# Antibody substitutions against a KTSC domain-containing protein

The target is a KTSC domain-containing protein from Burkholderiaceae.

Target sequence: MQPYRNVAGNSGVTAFEILRDGIRVRFADGRTYLYTYRESGRTHVEQMKQRARAGRGLSSYISQTHVPYADKTDRRHD

Starting Fv, numbered sequentially along each chain: VH: EVKLVESGGGLVKPGGSLKLSCTASGIDLDGYLLSWVRQIPEKRLEWVASIKLLGTTYYPDSVKGRFTISRDNVRNILYLQMSSLRSEDTALYYCARVGQKEYWGQGTLVTVSS VL: DIVMTQAAFSNPVTLGTSASISCRSTKSVLNRFGFIMLYWYLQKPGQSPQLLIYQASNRASGVPDRFSSSGSGTDFTLRISRVEAEDVGVYYCAQLVEYPGTFGGGTKLEIK

This is the structural model for those sequences.
């Protein structure tokens, strides 16, 4: 995963990974969610990729649009 | 089988306290907007608490300072701590996982009466 | 606070005909990302509310295509084509642009 720049300095997102049909997002507490075209929708995934590359607005996009994830990984195991 | 099950309701006197629990099975609460919604039978629905993905909480003025929403992502449980209860808090309390695939429990009844 | 307003009753409908349920908000429910955060719920007698429409126009999983929603700004309409007996209940609109969200007062749909 690559670091999220966190341009504003107030995001809970720490890292992300761009996939062909999805995006994986890691939060500061170690929680990681996979968002995919099938489960989350193509529009959401592409909007999230743009915000991830920009390093701003990704966490608020997810929380304010209620994007569902396809899969999650917690800190205890992968 | 997906279930949200509320518990902890009951009869309490004005000024009293209750803690409601919502246990999820078959789905994860983690990563979603979670809410408590109350309803007096055949009356309006009212969101009384919400907690977002990263823990920010929201309350209407009618319960702010008296109700506290919290969650345990490991145990898959949502809580509502209610204090300084009033008769107008009497209602059926639902928990909900908000979103495109939205789930509601069946509710737990809270009755505040002297 | 954003107030959501609905009439308490729709006109009773004949099975197989169309019904419309209106909802008005006191403020725009468009969020800063361009989504209209308007939701429609059905509460059947004795049941919990169930989501029908999210973000103004998207049907929730398992909701038949005879349910649709239209509108923008502050005025919204839920349309039910070919009404069936199981559609009886109270329909609520709700906003989730300002937290906590708010529900309309509900509109009861009755069959003739």
């Amino acid at each position: 995963m690559q670091p999220y720049r966190n341009v504003a300095g107030n995001s809970g997102v720490t890292a992300f990974e761009i996939l062909r049909d999805g995006i994986r997002v890691r939060f500061a507490d170690g929680r990681t969610y996979l968002y995919t075209y099938r489960e989350s929708g193509r529009t959401h995934v592409e909007q999230m990729k743009q915000r991830a590359r920009a390093g701003r607005g990704l966490s608020s996009y997810i929380s304010q649009t209620h994007v569902p994830y396809a899969d999650k990984t917690d800190r205890r195991h992968d | 089988e997906v279930k949200l099950v509320e518990s902890g309701g009951g009869l309490v006197k004005p000024g009293g306290s209750l803690k409601l629990s919502c246990t999820a099975s078959g789905i994860d609460l983690d990563g979603y907007l979670l809410s408590w919604v109350r309803q007096i039978p055949e009356k309006r629905l009212e969101w009384v608490a919400s907690i977002k993905l990263l823990g920010t909480t929201y309350y209407p003025d009618s319960v702010k300072g008296r109700f506290t929403i919290s969650r345990d992502n490991v145990r898959n449980i949502l809580y509502l701590q209610m204090s300084s209860l009033r008769s107008e808090d009497t209602a059926l309390y639902y928990c909900a996982r908000v979103g495109q695939k939205e789930y509601w429990g069946q509710g737990t009844l809270v009755t505040v009466s002297s | 606070d954003i107030v959501m307003t609905q009439a308490a009753f729709s006109n009773p409908v004949t099975l197989g005909t169309s019904a419309s349920i209106s909802c008005r908000s006191t403020k725009s429910v468009l969020n800063r990302f361009g989504f209209i955060m308007l939701y429609w719920y059905l509460q059947k007698p004795g049941q919990s509310p169930q989501l029908l429409i999210y973000q103004a126009s998207n049907r929730a999983s398992g909701v038949p295509d005879r349910f649709s929603s239209s509108g923008s700004g502050t005025d919204f309409t839920l349309r039910i084509s070919r009404v069936e007996a199981e559609d009886v209940g109270v329909y609520y609109c709700a906003q989730l642009v300002e937290y906590p969200g708010t529900f309309g007062g509900g509109t009861k749909l009755e069959i003739k």

None of these binders was made or tested; all structures and binding effects are computed predictions.

## Step 1: VH p.Asp28Asn/p.Leu53Asn

VH Asp28 formed a salt bridge with target Lys72, while VH Leu53 lay against target Phe27 and Tyr33. When both became asparagine, the prediction was much looser binding. Asn28 only grazed the target, and Asn53 traded the aromatic packing for hydrogen bonds to target Arg31 and Tyr33, probably poor compensation.

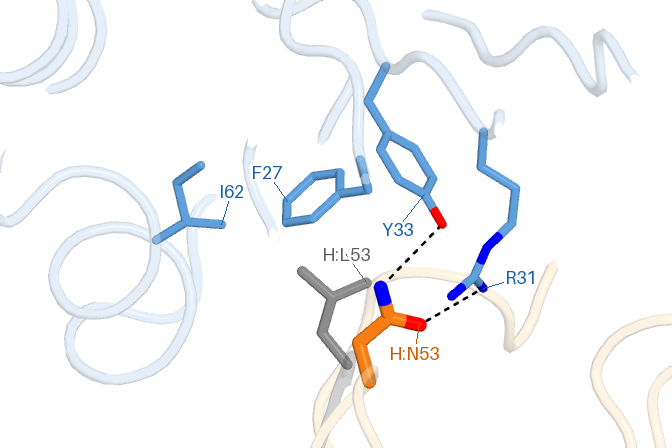
VH p.Leu53Asn near target Phe27, Arg31, Tyr33 and Ile62, with the old side chain gray, the new one orange and the target blue. Each close-up shows one of several predicted models, with close polar atoms joined by dashes; a bond that most other predictions lack is treated as absent in the text.

## Step 2: VH p.Leu53Asn/VL p.Arg32Gln

The same Leu53 substitution was paired with a change to VL Arg32, which hydrogen-bonded to target Ser60. Predicted binding worsened. Gln32 bonded to target Gln64 instead, and Asn53 again gave up Phe27, suggesting that this aromatic patch prefers a nonpolar partner.

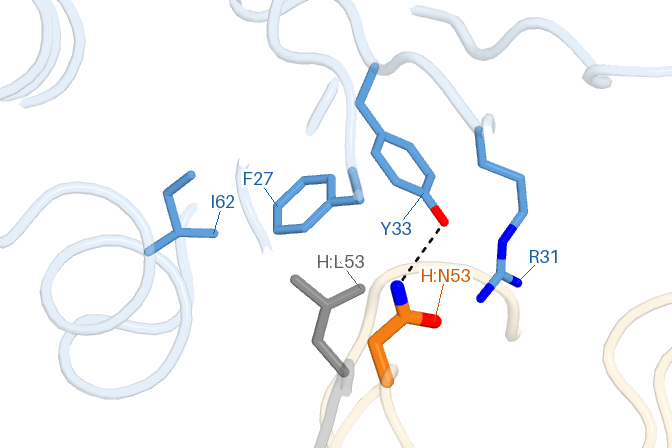
VH p.Leu53Asn beside target Phe27, Arg31, Tyr33 and Ile62.

## Step 3: VL p.Arg32Asp/p.Phe35Leu

Here the Ser60 partner changed along with VL Phe35, which rested on target His44, Tyr61 and Thr65. In silico, the pair looked like a downgrade. Asp32 lost the hydrogen bond and Leu35 kept only Thr65, perhaps because leucine cannot cover as much helical surface as a ring.

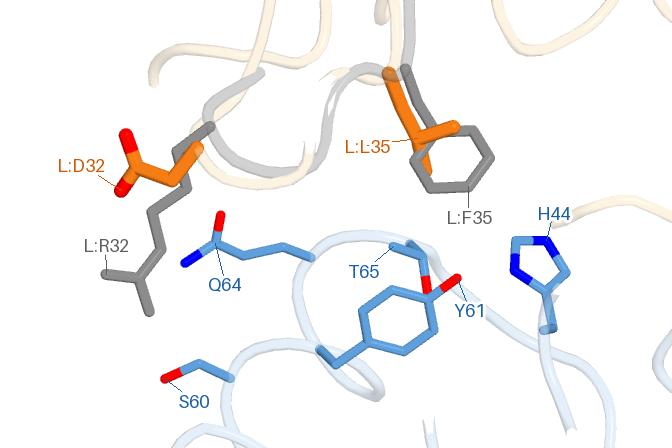
VL p.Arg32Asp/p.Phe35Leu with target His44, Ser60, Tyr61, Gln64 and Thr65.

## Step 4: VH p.Lys52Met/p.Gln100Met

VH Lys52 skimmed target Ser63 and Gln64, and VH Gln100 leaned on target Pro68. With methionine at both, computed binding improved, and this became the running best. Met52 settled against Ser63, Met100 kept Pro68, and VH Leu53 shifted from target Tyr33 to Ile62. Nonpolar side chains cost less to strip of water, which may explain the joint gain.

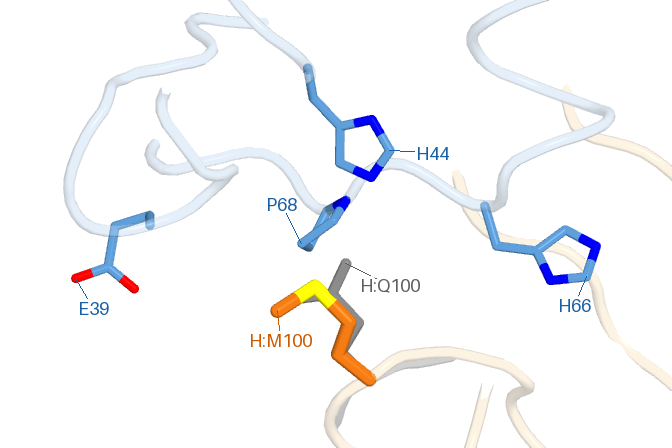
VH p.Gln100Met near target Glu39, His44, His66 and Pro68.

## Step 5: VL p.Asn31Thr/p.Phe33Tyr

VL Asn31 now only brushed target Gln64 and Thr65, while VL Phe33 nestled among target Arg51, Ser60, Tyr61, Gln64 and Thr65. The variant ranked far below the running best as a predicted binder. It could not be placed reliably, so any crowding by the added hydroxyl is conjecture.

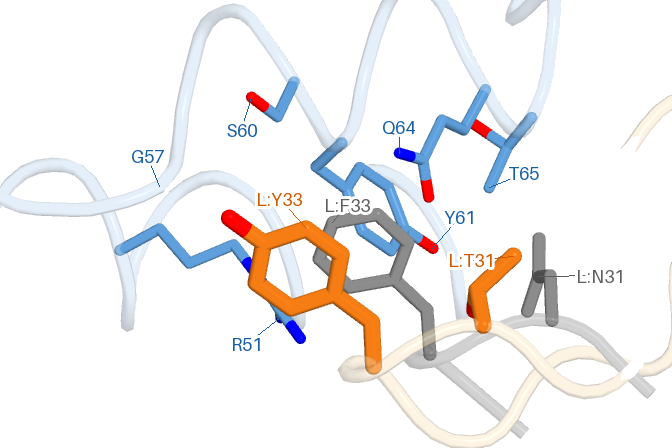
VL p.Asn31Thr/p.Phe33Tyr around target Arg51, Ser60, Tyr61, Gln64 and Thr65.

## Step 6: VH p.Val98Ala/VL p.Asn31Ser

VH Val98 touched target His66, and VL Asn31 lay lightly against the neighbouring helix. Shortening both gave far looser predicted binding. No dependable complex emerged to explain it, though these residues may support their loops.

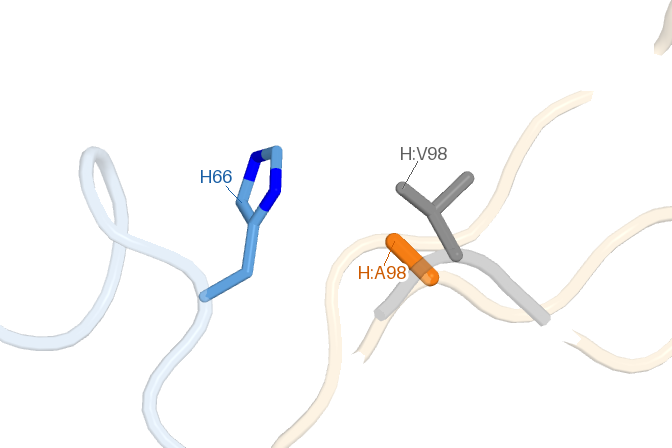
VH p.Val98Ala next to target His66.

## Step 7: VH p.Asp28Lys/p.Leu33Val

VH Asp28 still paired with target Lys72, and VH Leu33 contacted target His66. Modelled binding worsened with these substitutions. Val33 retained His66, but Lys28 lost Lys72, plausibly through repulsion between like charges.

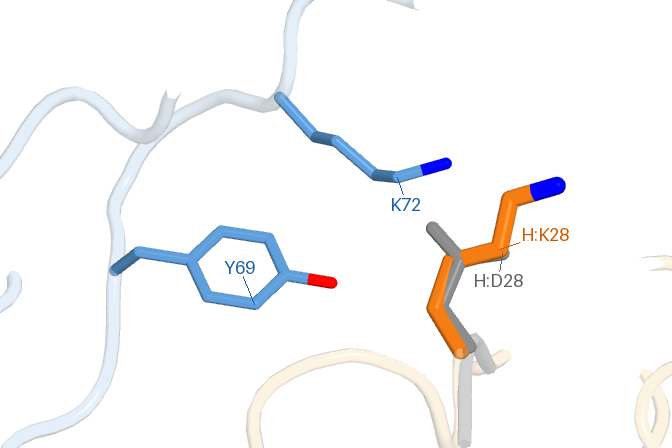
VH p.Asp28Lys near target Tyr69 and Lys72.

## Step 8: VH p.Asp30Ser/p.Gly31Asn

VH Asp30 made salt bridges to target Arg31 and Lys72 and a hydrogen bond to Tyr33; VH Gly31 made only glancing contact. Checked computationally, this looked like a major downgrade. The binding arrangement was too uncertain to read, leaving both lost charge and added bulk as suspects.

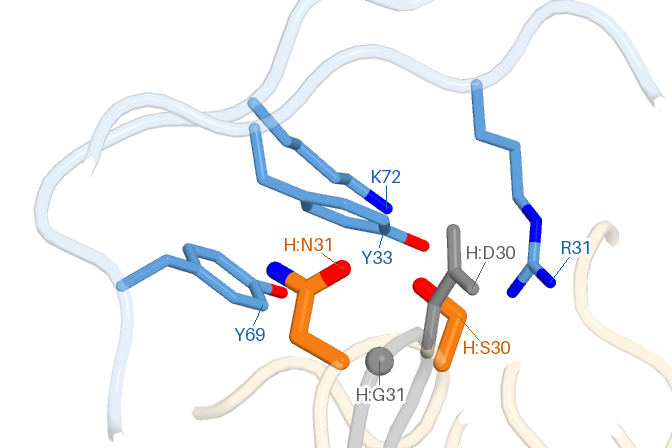
VH p.Asp30Ser/p.Gly31Asn laid onto the earlier design's pose, with target Arg31, Tyr33, Tyr69 and Lys72.

## Step 9: VH p.Asp28Asn/p.Gly99Ser

This step neutralized the Lys72 partner again and altered VH Gly99, which scarcely reached target His66. Predicted binding improved, making this the running best. Ser99 hydrogen-bonded to the His66 backbone, Asn28 still touched Lys72, and VL Asn31 bonded to the target Gln64 backbone. The new bonds may have outweighed the lost salt bridge. Asn28 was evidently tolerable, pointing to Asn53 as the likelier problem in step 1.

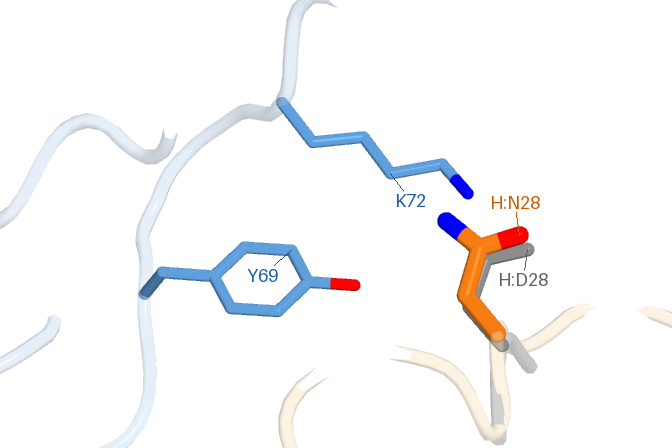
VH p.Asp28Asn beside target Tyr69 and Lys72.

## Step 10: VH p.Tyr32Trp/p.Met100Arg

VH Tyr32 covered target Pro68 and Tyr69, and VH Met100 also met Pro68. The variant likely ranked below the running best in predicted binding. Trp32 preserved the packing, but Arg100 left Pro68 for the target Arg38 backbone, and VH Ser99 lost its hydrogen bond. Those losses may have been the cost.

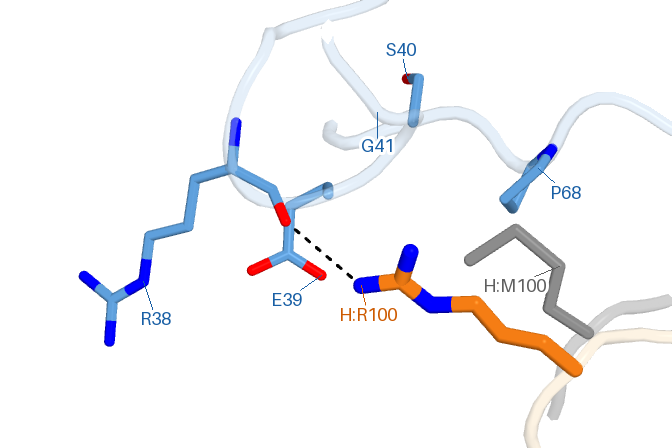
VH p.Met100Arg near target Arg38, Glu39, Ser40 and Pro68.

## Step 11: VH p.Asn28Gln/p.Gly31His

VH Asn28 touched target Lys72, while VH Gly31 sat just off target Arg31, Tyr33 and Tyr69. Introducing the larger residues gave much looser computed binding. Yet Gln28 hydrogen-bonded to Lys72, and His31 reached target Phe27, Tyr33, Tyr35 and Tyr69. The contacts do not explain the drop; the loop may need glycine's flexibility.

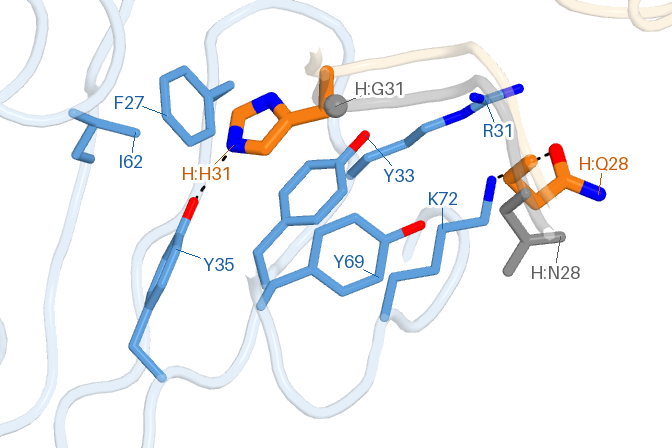
VH p.Asn28Gln/p.Gly31His among target Phe27, Tyr33, Tyr35, Tyr69 and Lys72.

## Step 12: VH p.Asp30Leu/VL p.Leu96Asn

VH Asp30 held its polar network, and VL Leu96 flanked target His66. Predicted binding worsened sharply. Leu30 lost both salt bridges and the bond to target Tyr33, while Asn96 stayed against His66. Either the uncompensated charge loss or the more polar His66 surroundings could be responsible.

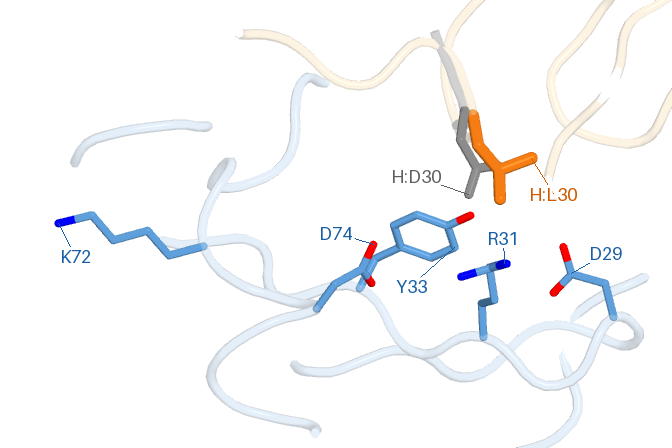
VH p.Asp30Leu near target Arg31, Tyr33 and Lys72.

## Step 13: VH p.Leu53Met/p.Val98Leu

VH Leu53 contacted target Phe27 and Ile62, and VH Val98 abutted target His66. In silico this looked like an upgrade, and it became the running best. Met53 extended the packing to target Ser63, Leu98 eased away from His66, and VL Tyr99 gained a bond to the target Gln64 backbone. Methionine's flexible reach may suit this patch, though neither substitution was tried alone.

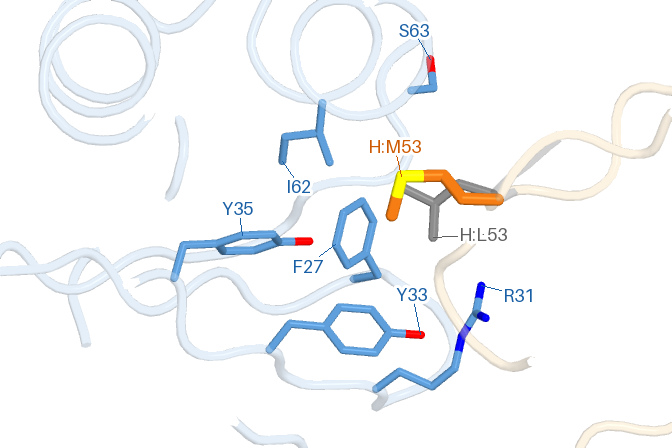
VH p.Leu53Met with target Phe27, Tyr33, Ile62 and Ser63.

## Step 14: VH p.Asn28Glu/p.Asp30Met

VH Asn28 now only skirted target Lys72, whereas VH Asp30 bridged both Lys72 and Arg31. Modelled binding held about level, and the running best stayed. Met30 gave up the salt bridges but lay against Arg31, while Glu28 took over Lys72. The relocated acid may have supplied compensation that step 12 lacked.

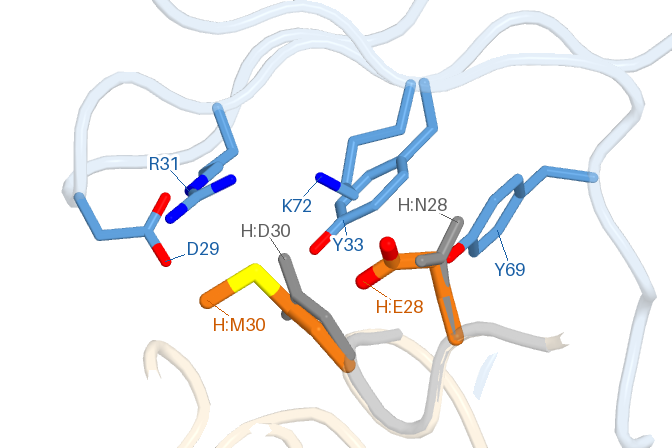
VH p.Asn28Glu/p.Asp30Met near target Arg31, Tyr33, Tyr69 and Lys72.

## Step 15: VH p.Gly31Ala/p.Ser99Gly

VH Gly31 hardly met the target, and VH Ser99 bonded to the target His66 backbone. This variant ranked below the running best as a predicted binder. Ala31 gained target Tyr33, but the His66 bond vanished, as did the contact of VH Met52 with target Ser63. That fits a useful role for serine, although alanine may share the blame.

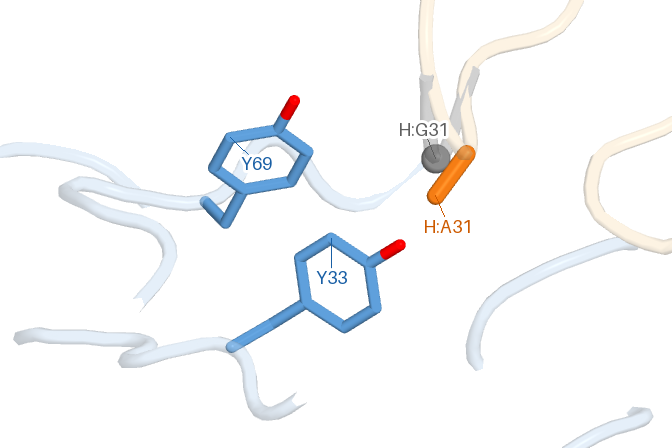
VH p.Gly31Ala beside target Tyr33 and Tyr69.

## Step 16: VH p.Ser99Pro/VL p.Phe35His

Ser99 changed again, this time with VL Phe35, the ring on target His44, Tyr61 and Thr65. The prediction was far looser binding. His35 hydrogen-bonded to Tyr61 but lost His44. Pro99 touched target His66 without bonding, and VL Tyr39 and Leu96 lost their His66 contacts. Disruption there probably outweighed a salt bridge gained between VH Lys101 and target Glu39.

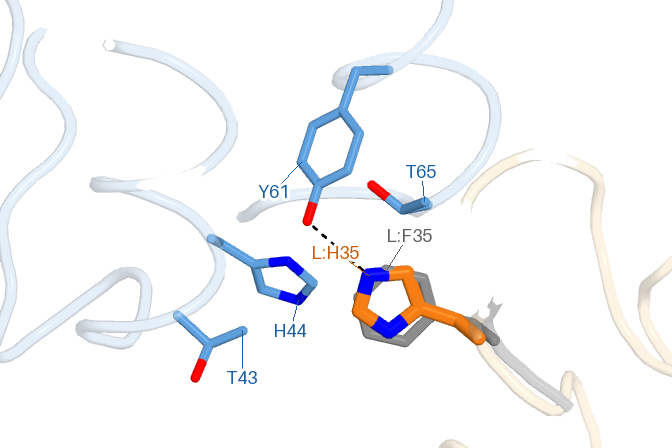
VL p.Phe35His with target Thr43, His44, Tyr61 and Thr65.

## Step 17: VH p.Leu54Phe/VL p.Phe33Val

VH Leu54 touched target Phe27, and VL Phe33 spread across the target's Arg51 and Ser60–Thr65 surface. Computed binding worsened. Phe54 kept Phe27, but Val33 retained only Tyr61 and Gln64, suggesting that it was too small for the site.

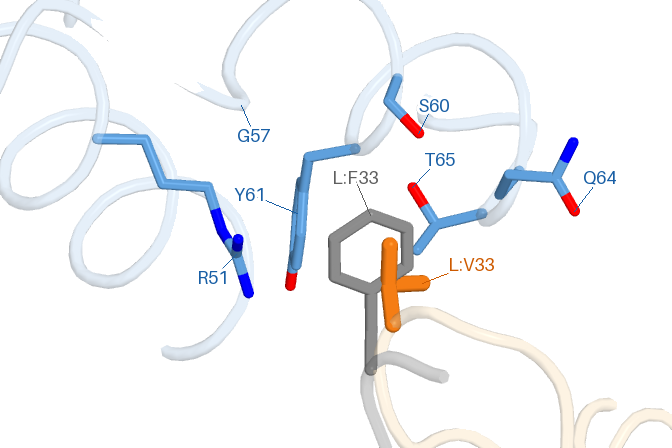
VL p.Phe33Val near target Arg51, Ser60, Tyr61, Gln64 and Thr65.

## The final design

The best design came from step 13 and was predicted to bind far better than the start, with a confidently modelled interface. It carried VH p.Asp28Asn/p.Lys52Met/p.Leu53Met/p.Val98Leu/p.Gly99Ser/p.Gln100Met and an unchanged VL.

Final sequence: VH: EVKLVESGGGLVKPGGSLKLSCTASGINLDGYLLSWVRQIPEKRLEWVASIMMLGTTYYPDSVKGRFTISRDNVRNILYLQMSSLRSEDTALYYCARLSMKEYWGQGTLVTVSS VL: DIVMTQAAFSNPVTLGTSASISCRSTKSVLNRFGFIMLYWYLQKPGQSPQLLIYQASNRASGVPDRFSSSGSGTDFTLRISRVEAEDVGVYYCAQLVEYPGTFGGGTKLEIK

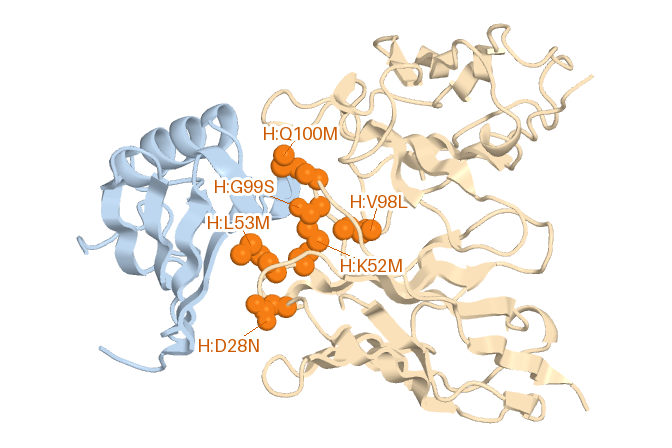
The final complex, with the target pale blue, the binder pale orange and the substituted side chains as orange spheres.

## What this target wants

The predictions favored nonpolar side chains at VH 52, 53 and 54 against target Phe27, Ile62 and Ser63, and VH Tyr32 and Met100 over target Pro68. They favored phenylalanines at VL 33 and 35 on the helices, with VL Arg32 reaching target Ser60. Target His66 was best served by leucines at VH 33 and VL 96 and hydrogen bonds from VH Ser99, VL Tyr39 and VL Tyr99. Target Arg31 and Lys72 preferred an acid nearby: VH Asp30, or Glu28 paired with Met30.

The predictions disfavored variants with asparagine at VH 53, a positive charge at VH 28 or 100, or any tested replacement of VH Gly31, VL Asn31 or those two phenylalanines. Since every substitution came with a partner, these preferences remain inferences.